# Reading a minibinder's interface with a Knr4/Smi1-like domain

The surface this binder covers is built largely from loops, with aromatic and other nonpolar side chains bordered by charged groups and exposed backbone. It belongs to a Knr4/Smi1-like domain-containing protein from Mollisiaceae, and the binder is an 83-residue helical miniprotein. Every structure here is computed, and every verdict on binding is a prediction drawn from a modeled interface, not a measurement.

Target sequence: MAESSTSIPPTGPLSRDEIVAIVTNFYTFLTTYPFLLPEHIKTPPASGWPSSTVDIWRKMGKSEAVLDLLAHLPYIDASYWDWFSDTKPINYIGRLPLRRLNEFRWEDKRSHFEPFSMKLSKDVFSLTEGYNYGKWLLVDLKAGTITDYSMLGGPSPDGEEEAGDEGWRLYPTVPIKQFFDACIDKMSGASIGKNRNYVRV

Starting binder: VLEAFREALREAARAPSPEEAARILKPVPREHGDDPIFQRLVREMQRSNAADSPFGFNPFSGPGFSPEAALEFLEAFEARVLR

This is the structural model for those sequences.
């Protein structure tokens, strides 16, 4: 399906800038903890990341609205740092060898950007790679939601639906802002409890 | 890298606040973040403390952080890896 080269209208309930602000605020908050440094947050210039990085994702079928968002998002560049267990934040402008971006090589690498047996729609992308049994945090730009798609025996559509592009929607889904607010609340430790597994300030 | 980390953890355990503990610990990833041993240690700590935390990956990245627990983990890690 050919995309028009027109301006990028709002696709869903949140604007590009609103989503960028939410994510930036959350990543900045993360740097108040010991092992994610402020310098690990790579922030684009006001004009966004270079258009060459955006063209790659167009070839992979993402909408202009998704490309525009990916071009303005901050990214975490810390190889040892996982968001949740086995859940690595995806850096869409990270170092990808040009050889690996050709169409033949992309099919081999898609498993790092989308759950292995799935092809996400043009307005959906993942914030994280859920390797092993980690979490794929699937952003639906049109709906304005994040879905926590975990391969650890969460609800699965039957076999036919598992092969389809929309079976993941049965997984826990909340509005984008609500997701990040909840993460911050847990991590700020609504209590100053001394349980070693509890969120705290 | 392990000695620097141990020293920072001991100092962080005596810190008066989580913010000061974080400040004490940040030189470690700044100086050693690319060291394969450090990276392995951090990933293994994440897995050992993963239950139910939004930080279920890294005991140093969230409110469940305990310098004492991290020191115990580091000693076990040293015994296993450096044997």
């Amino acid at each position: 399906m050919a995309e028009s080269s027109t301006s990028i209208p709002p696709t869903g309930p949140l604007s590009r800038d609103e989503i960028v602000a939410i994510v930036t605020n959350f990543y900045t908050f993360l740097t108040t903890y010991p092992f994610l440094l402020p310098e690990h947050i790579k922030t684009p210039p006001a004009s966004g990341w270079p258009s060459s990085t955006v063209d790659i994702w167009r070839k992979m079928g993402k909408s202009e609205a998704v490309l525009d968002l990916l071009a303005h998002l901050p990214y975490i560049d810390a190889s040892y740092w996982d968001w949740f267990s086995d859940t690595k934040p995806i850096n869409y402008i990270g170092r990808l060898p040009l050889r690996r971006l050709n169409e033949f090589r992309w099919e081999d690498k898609r498993s790092h950007f989308e759950p292995f047996s799935m092809k996400l729609s043009k307005d959906v992308f993942s914030l994280t790679e859920g390797y092993n049994y980690g979490k794929w945090l699937l952003v639906d730009l049109k709906a304005g939601t994040i879905t926590d798609y975990s391969m650890l025996g969460g609800p699965s559509p039957d076999g036919e639906e598992e092969a389809g592009d929309e079976g993941w929607r049965l997984y826990p889904t909340v509005p984008i802002k609500q997701f990040f607010d909840a993460c911050i609340d847990k991590m700020s430790g609504a209590s100053i409890g001394k349980n070693r597994n509890y969120v705290r300030v | 890298v392990l000695e620097a980390f141990r020293e920072a953890l001991r100092e962080a355990a005596r810190a008066p606040s989580p913010e000061e503990a974080a400040r004490i610990l940040k030189p470690v990833p700044r100086e050693h973040g690319d060291d394969p041993i450090f990276q392995r240690l951090v990933r293994e700590m994440q897995r050992s403390n993963a239950a139910d935390s939004p930080f279920g990956f890294n005991p140093f990245s969230g409110p469940g952080f305990s310098p004492e627990a991290a020191l115990e983990f580091l000693e076990a890690f040293e015994a296993r890896v450096l044997r």

Initially, the binder's first three helices gather around target P34, F35, L37 and Y80, while a binder loop reaches target F84 and M187. Each step makes replacements in the incumbent, the best binder so far.

## Step 1: P29V/R43M

Would P29V/R43M be expected to raise or lower binding relative to the starting design? Raise it, most likely, and this variant becomes the incumbent.

In helix 2, valine keeps proline's contacts with target F35 and L37. In helix 3, methionine still rests on target Y80 but gives up arginine's salt bridge to D82, its hydrogen bond to the S79 backbone and its closeness to positively charged K88. The pose shifts. Removing a helical proline or a charge repulsion could help, but this step cannot divide the credit.

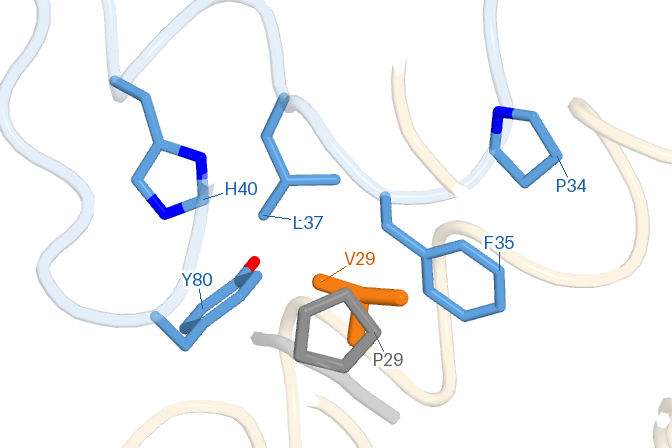
P29V near target P34, F35, L37, H40 and Y80, with the old side chain gray, the new one orange and target residues blue. Throughout, dashed lines are the polar contacts of just the one model drawn; some don't hold up in repeat predictions, and the text doesn't count them.

## Step 2: L25K

Does L25K do anything to predicted binding? Yes, it weakens it severely, and the incumbent stands.

Leucine in helix 2 lies against target P34. With lysine, no reliable bound arrangement emerges. A charge is probably costly against this nonpolar ring, which offers no compensating partner.

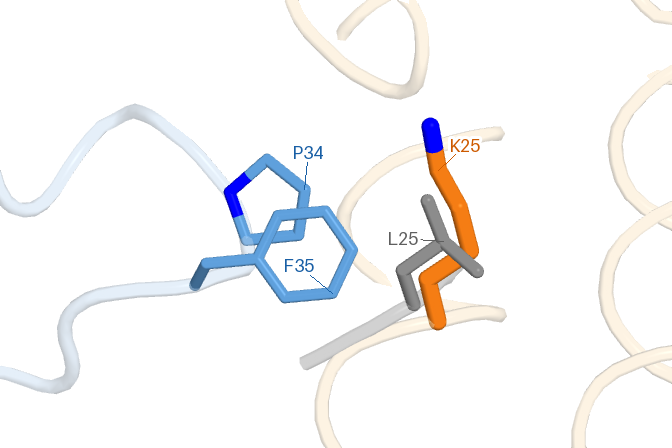
L25K beside target P34 and F35.

## Step 3: V42L

Should V42L be kept, cut or regarded with indifference? Kept: predicted binding improves, making this the incumbent.

Valine in helix 3 touches target Y80, whereas leucine reaches both Y80 and F35. The longer side chain plausibly fills the space between these rings. As the pose adjusts, binder F38 leaves target F35, binder F55 moves from target K186 to A190, and binder F57 picks up K186.

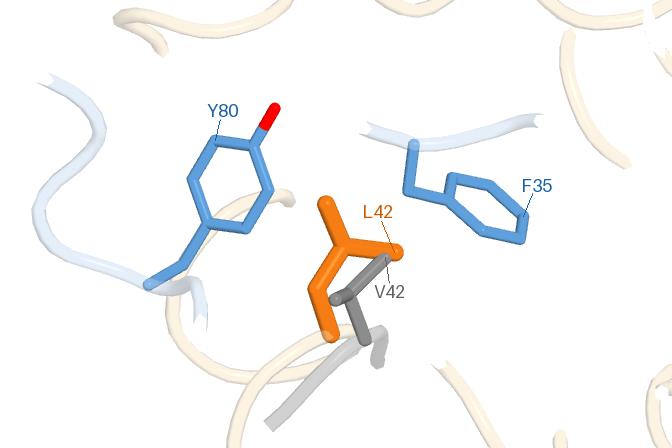
V42L with target F35 and Y80.

## Step 4: M43R

True or false: the M43R variant is predicted to bind less tightly than the incumbent? False; modeled binding is roughly equal, and methionine stays.

Both side chains lie on target Y80, and arginine does not recover its original salt bridge. Either long chain seems adequate, hinting that P29V mattered more in step 1.

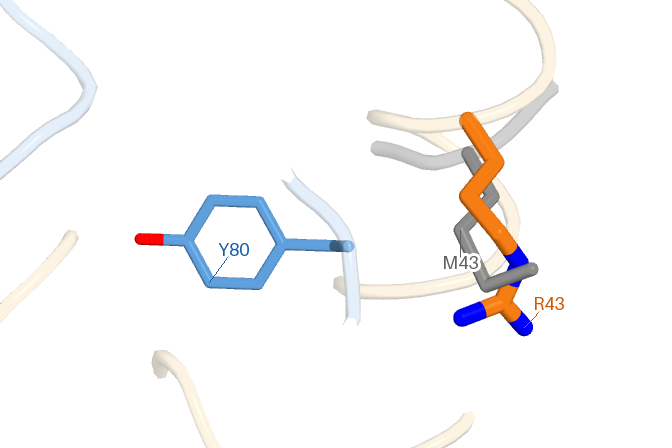
M43R against target Y80.

## Step 5: F5Y/A22L

Could F5Y/A22L weaken the interaction? Yes, the prediction is far weaker binding, so neither replacement is kept.

Binder F5 in helix 1 contacts target F35, and binder A22 in helix 2 contacts target P34. The variant has no dependable pose. An added hydroxyl or a bulkier neighbor might disturb this snug nonpolar patch, but either replacement could be responsible.

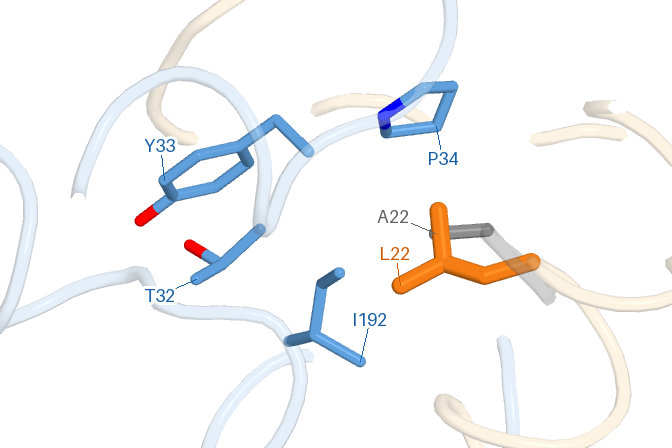
A22L near target T32, Y33, P34 and I192.

## Step 6: D52N

Would D52N be expected to raise or lower binding? Neither; it likely leaves binding unchanged and is not adopted.

Neither residue at this loop position holds a steady target contact, so removing the charge probably matters little. Binder F55 gains contact with target K186, without evident benefit.

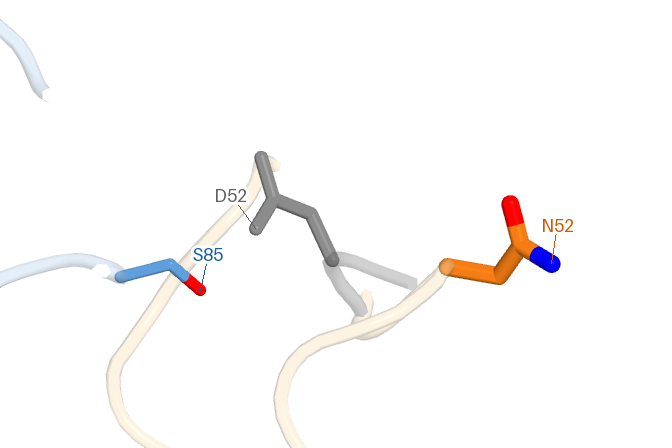
D52N with target S85.

## Step 7: F60L

Does F60L affect modeled binding at all? Yes, it strengthens it, and the variant becomes the incumbent.

Both loop residues contact target F35, but with leucine, neighboring binder S61 gains a hydrogen bond to the target W83 backbone. The smaller side chain may let the loop settle more favorably.

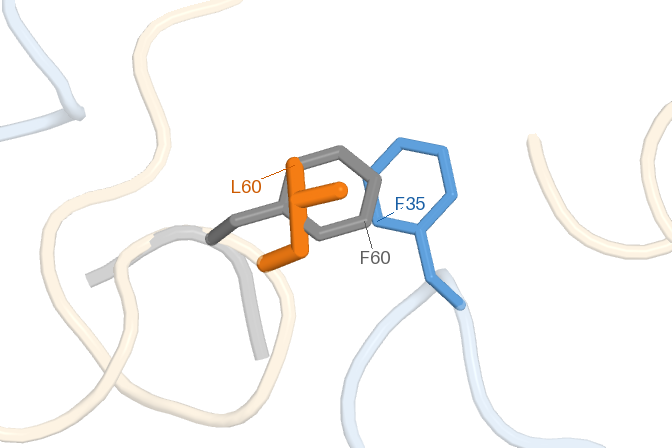
F60L beside target F35.

## Step 8: A51P

What is the call on A51P: keep, cut or indifferent? Indifferent; predicted binding is flat, so alanine remains.

Alanine has no lasting target contact, and proline only grazes target S85. Any stiffening of the binder's loop here apparently buys little.

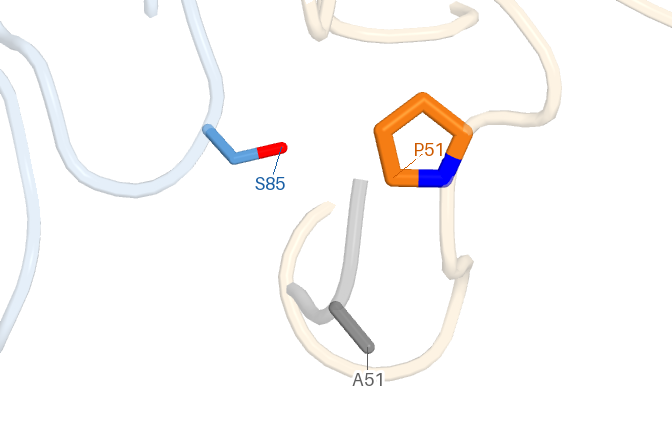
A51P near target S85, with the old binder laid onto the new pose.

## Step 9: M43R

Is it true that M43R, with L60 now in place, is predicted to bind less tightly than the incumbent? No; the two are computed to bind about equally, and the incumbent holds.

Arginine again takes over methionine's contact with target Y80. Its nonpolar stem can probably do the same job.

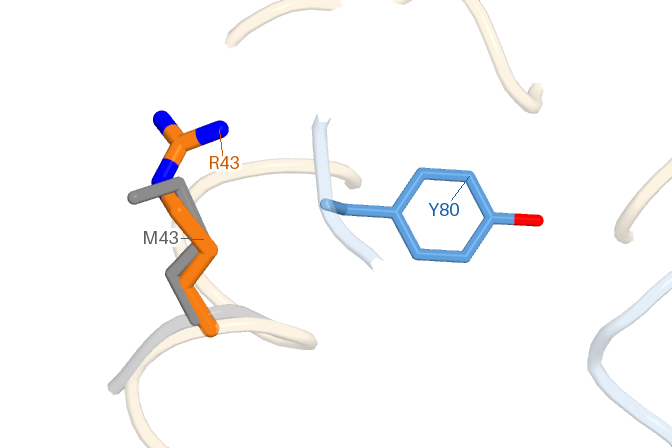
M43R alongside target Y80.

## Step 10: L60F/A69E

Might L60F/A69E weaken the interaction? Yes, it is predicted to weaken it greatly and is dropped.

Binder residue 60 trades target F35 for M187, while residue 69, in helix 4, has no steady contact before or after. The shifted binder gains contacts with target N197, V199 and V201 but loses hydrogen bonds to the Y80 and W83 backbones. Undoing F60L plausibly contributes, though A69E may too.

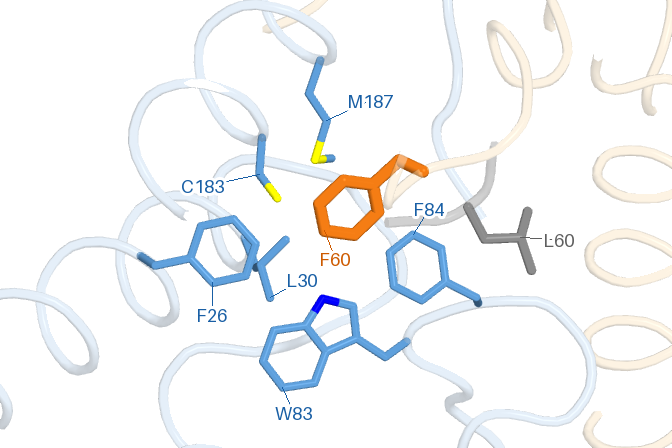
L60F with target F26, L30, W83, F84, C183 and M187, the old binder laid onto the new pose.

## Step 11: M43R/A69E

Relative to the incumbent, should M43R/A69E raise or lower binding? Lower it sharply, the prediction says, so it is discarded.

The pose moves, and arginine only brushes target S79 and Y80. Binder Q46 loses its hydrogen bond to the target Y80 backbone, and binder F65 leaves target F35. Since M43R alone was neutral, suspicion falls on A69E, alone or in combination. Glutamate makes no steady target contact, so the mechanism is unclear.

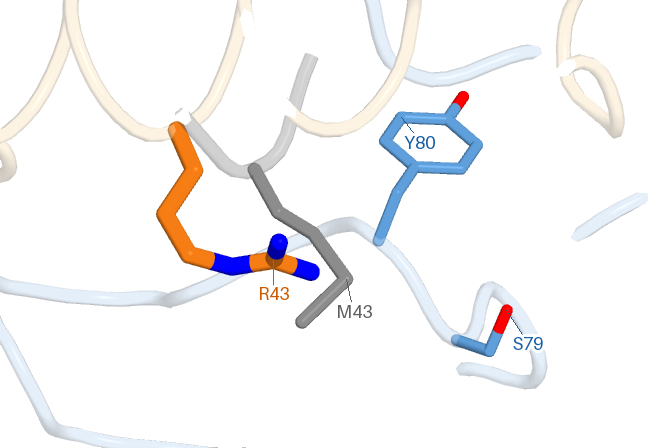
M43R near target S79 and Y80.

## Step 12: Q46N/N58T

Does Q46N/N58T change predicted binding? Not really; it is neutral and is not carried forward.

In helix 3, glutamine hydrogen-bonds to the backbones of target Y80 and D82, while the shorter asparagine keeps only the Y80 bond. In the loop, threonine preserves asparagine's contacts with target D82 and F84. These conservative replacements seem to retain enough of the fit.

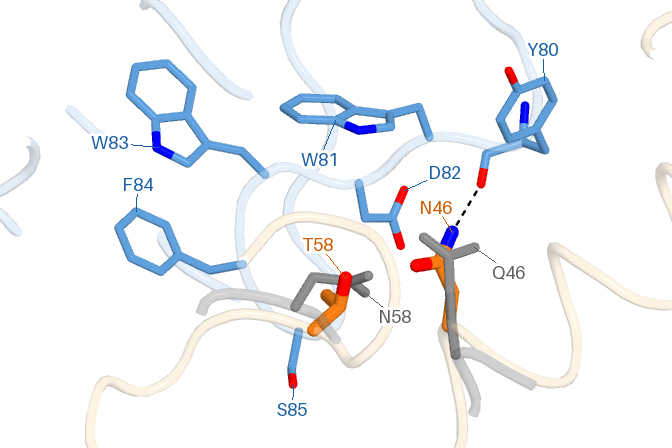
Q46N and N58T along target Y80, W81, D82, W83, F84 and S85.

## Step 13: F55D

Keep, cut or indifferent for F55D? Indifferent; modeled binding stays level, and phenylalanine remains.

This loop phenylalanine has no steady contact in the incumbent. Aspartate touches target K186, though without a salt bridge. In the shifted pose, binder S61 hydrogen-bonds to target W81 instead of W83, and binder K26 and P63 lose their links to target Y33. Gains and losses may cancel.

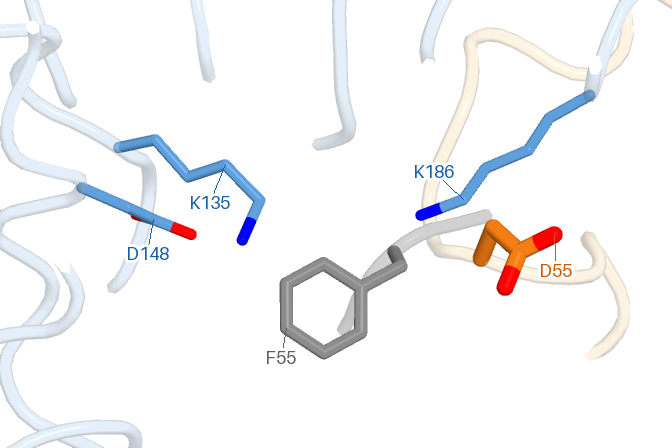
F55D with target K135, D148 and K186.

## Step 14: S17E

True or false: S17E is expected to loosen binding? False; the prediction is much the same, and the incumbent stays.

Serine, in a binder loop, makes no steady contact, and glutamate just skims target Y198. The position seems too peripheral for the charge to matter.

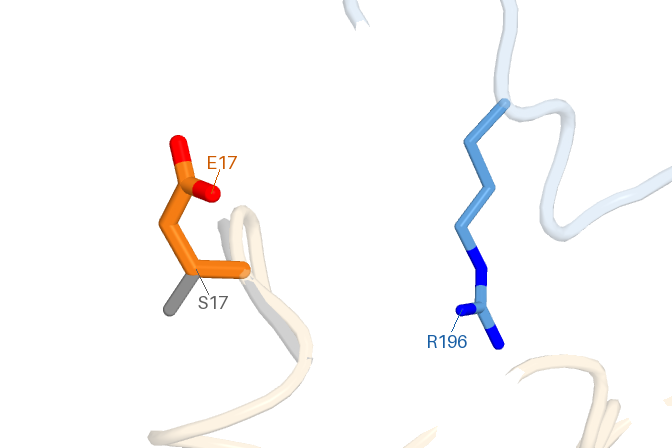
S17E with target R196.

## Step 15: V29F

Could V29F weaken the interaction? Yes, modeled binding falls steeply, and valine is retained.

Valine fits against target F35 and L37, whereas phenylalanine yields no credible pose. Proline also fitted here, suggesting that the site has room only for a compact side chain.

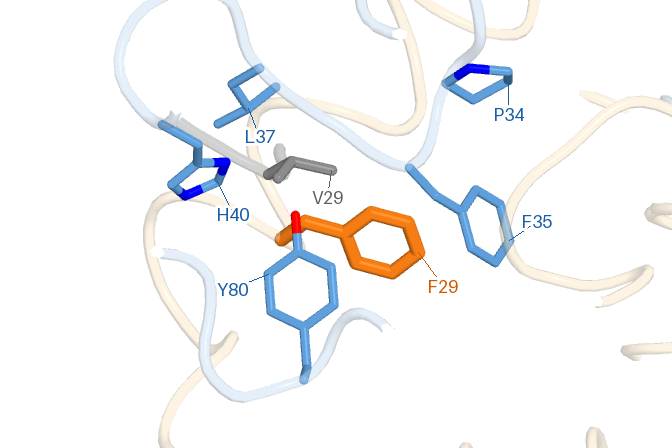
V29F among target P34, F35, L37, H40 and Y80.

## Step 16: A22D

Is A22D expected to raise or lower binding? Lower it, most likely, so alanine stays.

Aspartate still touches target P34, but the pose shifts: binder S61 loses its bond to the target W83 backbone, and binder P63 leaves target Y33. Extra bulk and charge probably both sit poorly against the proline ring.

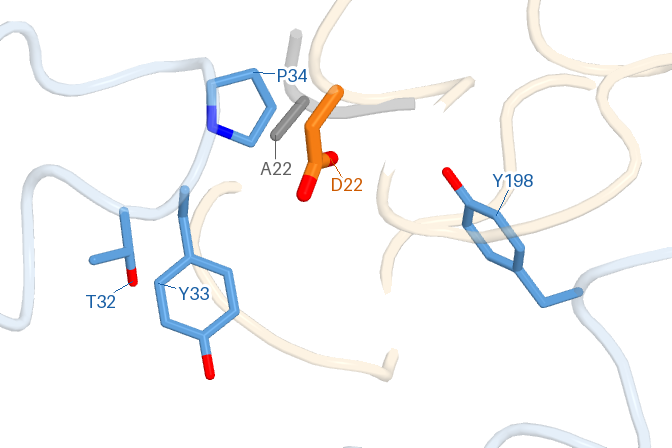
A22D beside target T32, Y33, P34 and Y198.

## Step 17: P18M/L42D

Does P18M/L42D do anything to predicted binding? Yes, it weakens it drastically and is rejected.

At helix 2 position 18, methionine adds contacts that proline lacks, touching target Y33 and P34 and hydrogen-bonding through its backbone to Y198. Aspartate at 42, however, loses target F35 and scarcely reaches Y80, and binder M43 and Q46 also let go of Y80 as the pose shifts. A charge between the aromatic rings is the likelier culprit, though neither replacement is tested alone.

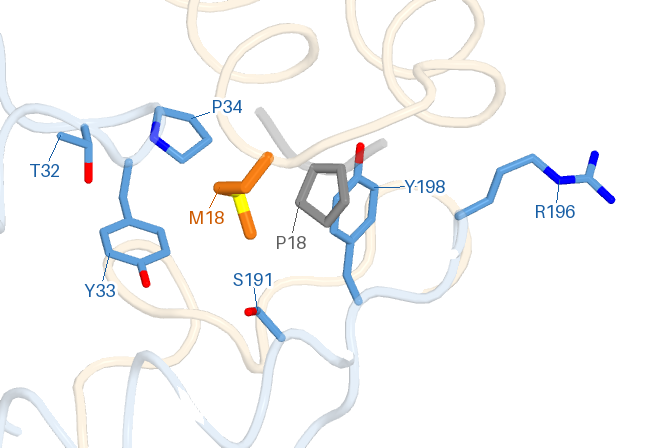
P18M with target T32, Y33, P34, S191, R196 and Y198.

## Step 18: F65I/A69M

What is the call on F65I/A69M: keep, cut or indifferent? Cut; predicted binding worsens.

The loop phenylalanine contacts target F35, while isoleucine holds no steady contact. Neither alanine nor methionine at 69 engages the target. Losing the aromatic contact could explain the decline, but A69M may share the blame.

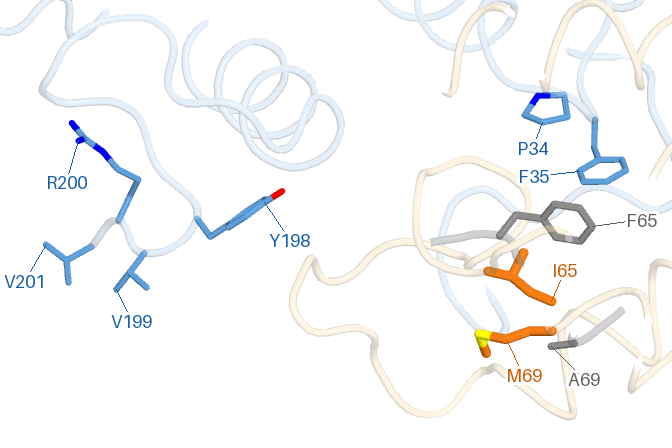
F65I and A69M with target P34, F35, Y198, V199, R200 and V201.

## What this target favors

The best design comes from step 7. It carries P29V, V42L, R43M and F60L and is predicted to bind far better than the start, with a confidently modeled interface.

Final binder: VLEAFREALREAARAPSPEEAARILKPVVREHGDDPIFQRLLMEMQRSNAADSPFGFNPLSGPGFSPEAALEFLEAFEARVLR

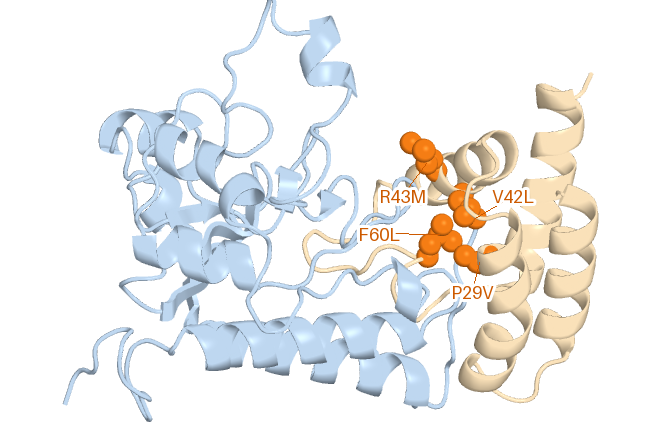
The final complex, with the target pale blue, the binder pale orange and side chains that differ from the start as orange spheres.

The predictions favor a closely fitted nonpolar surround for target P34 and F35, supplied by binder F5, A22, L25, V29, L42, L60 and F65. Size matters: small at 22, compact at 29, leucine over valine at 42 and leucine over phenylalanine at 60. Binder position 43 accepts methionine or arginine against target Y80.

Around this core, binder K26 hydrogen-bonds to the backbones of target T31, Y33 and L36, binder Q46 and S61 bond to the backbone between target Y80 and W83, and binder R30 pairs with target E39. Peripheral binder positions 17, 51, 52 and 55 tolerate the replacements tried, without gain.

The predictions argue against charge at binder 22, 25 and probably 42, and against a large ring at 29. They also counsel caution at 69: every variant replacing that alanine fares worse, although always alongside another replacement.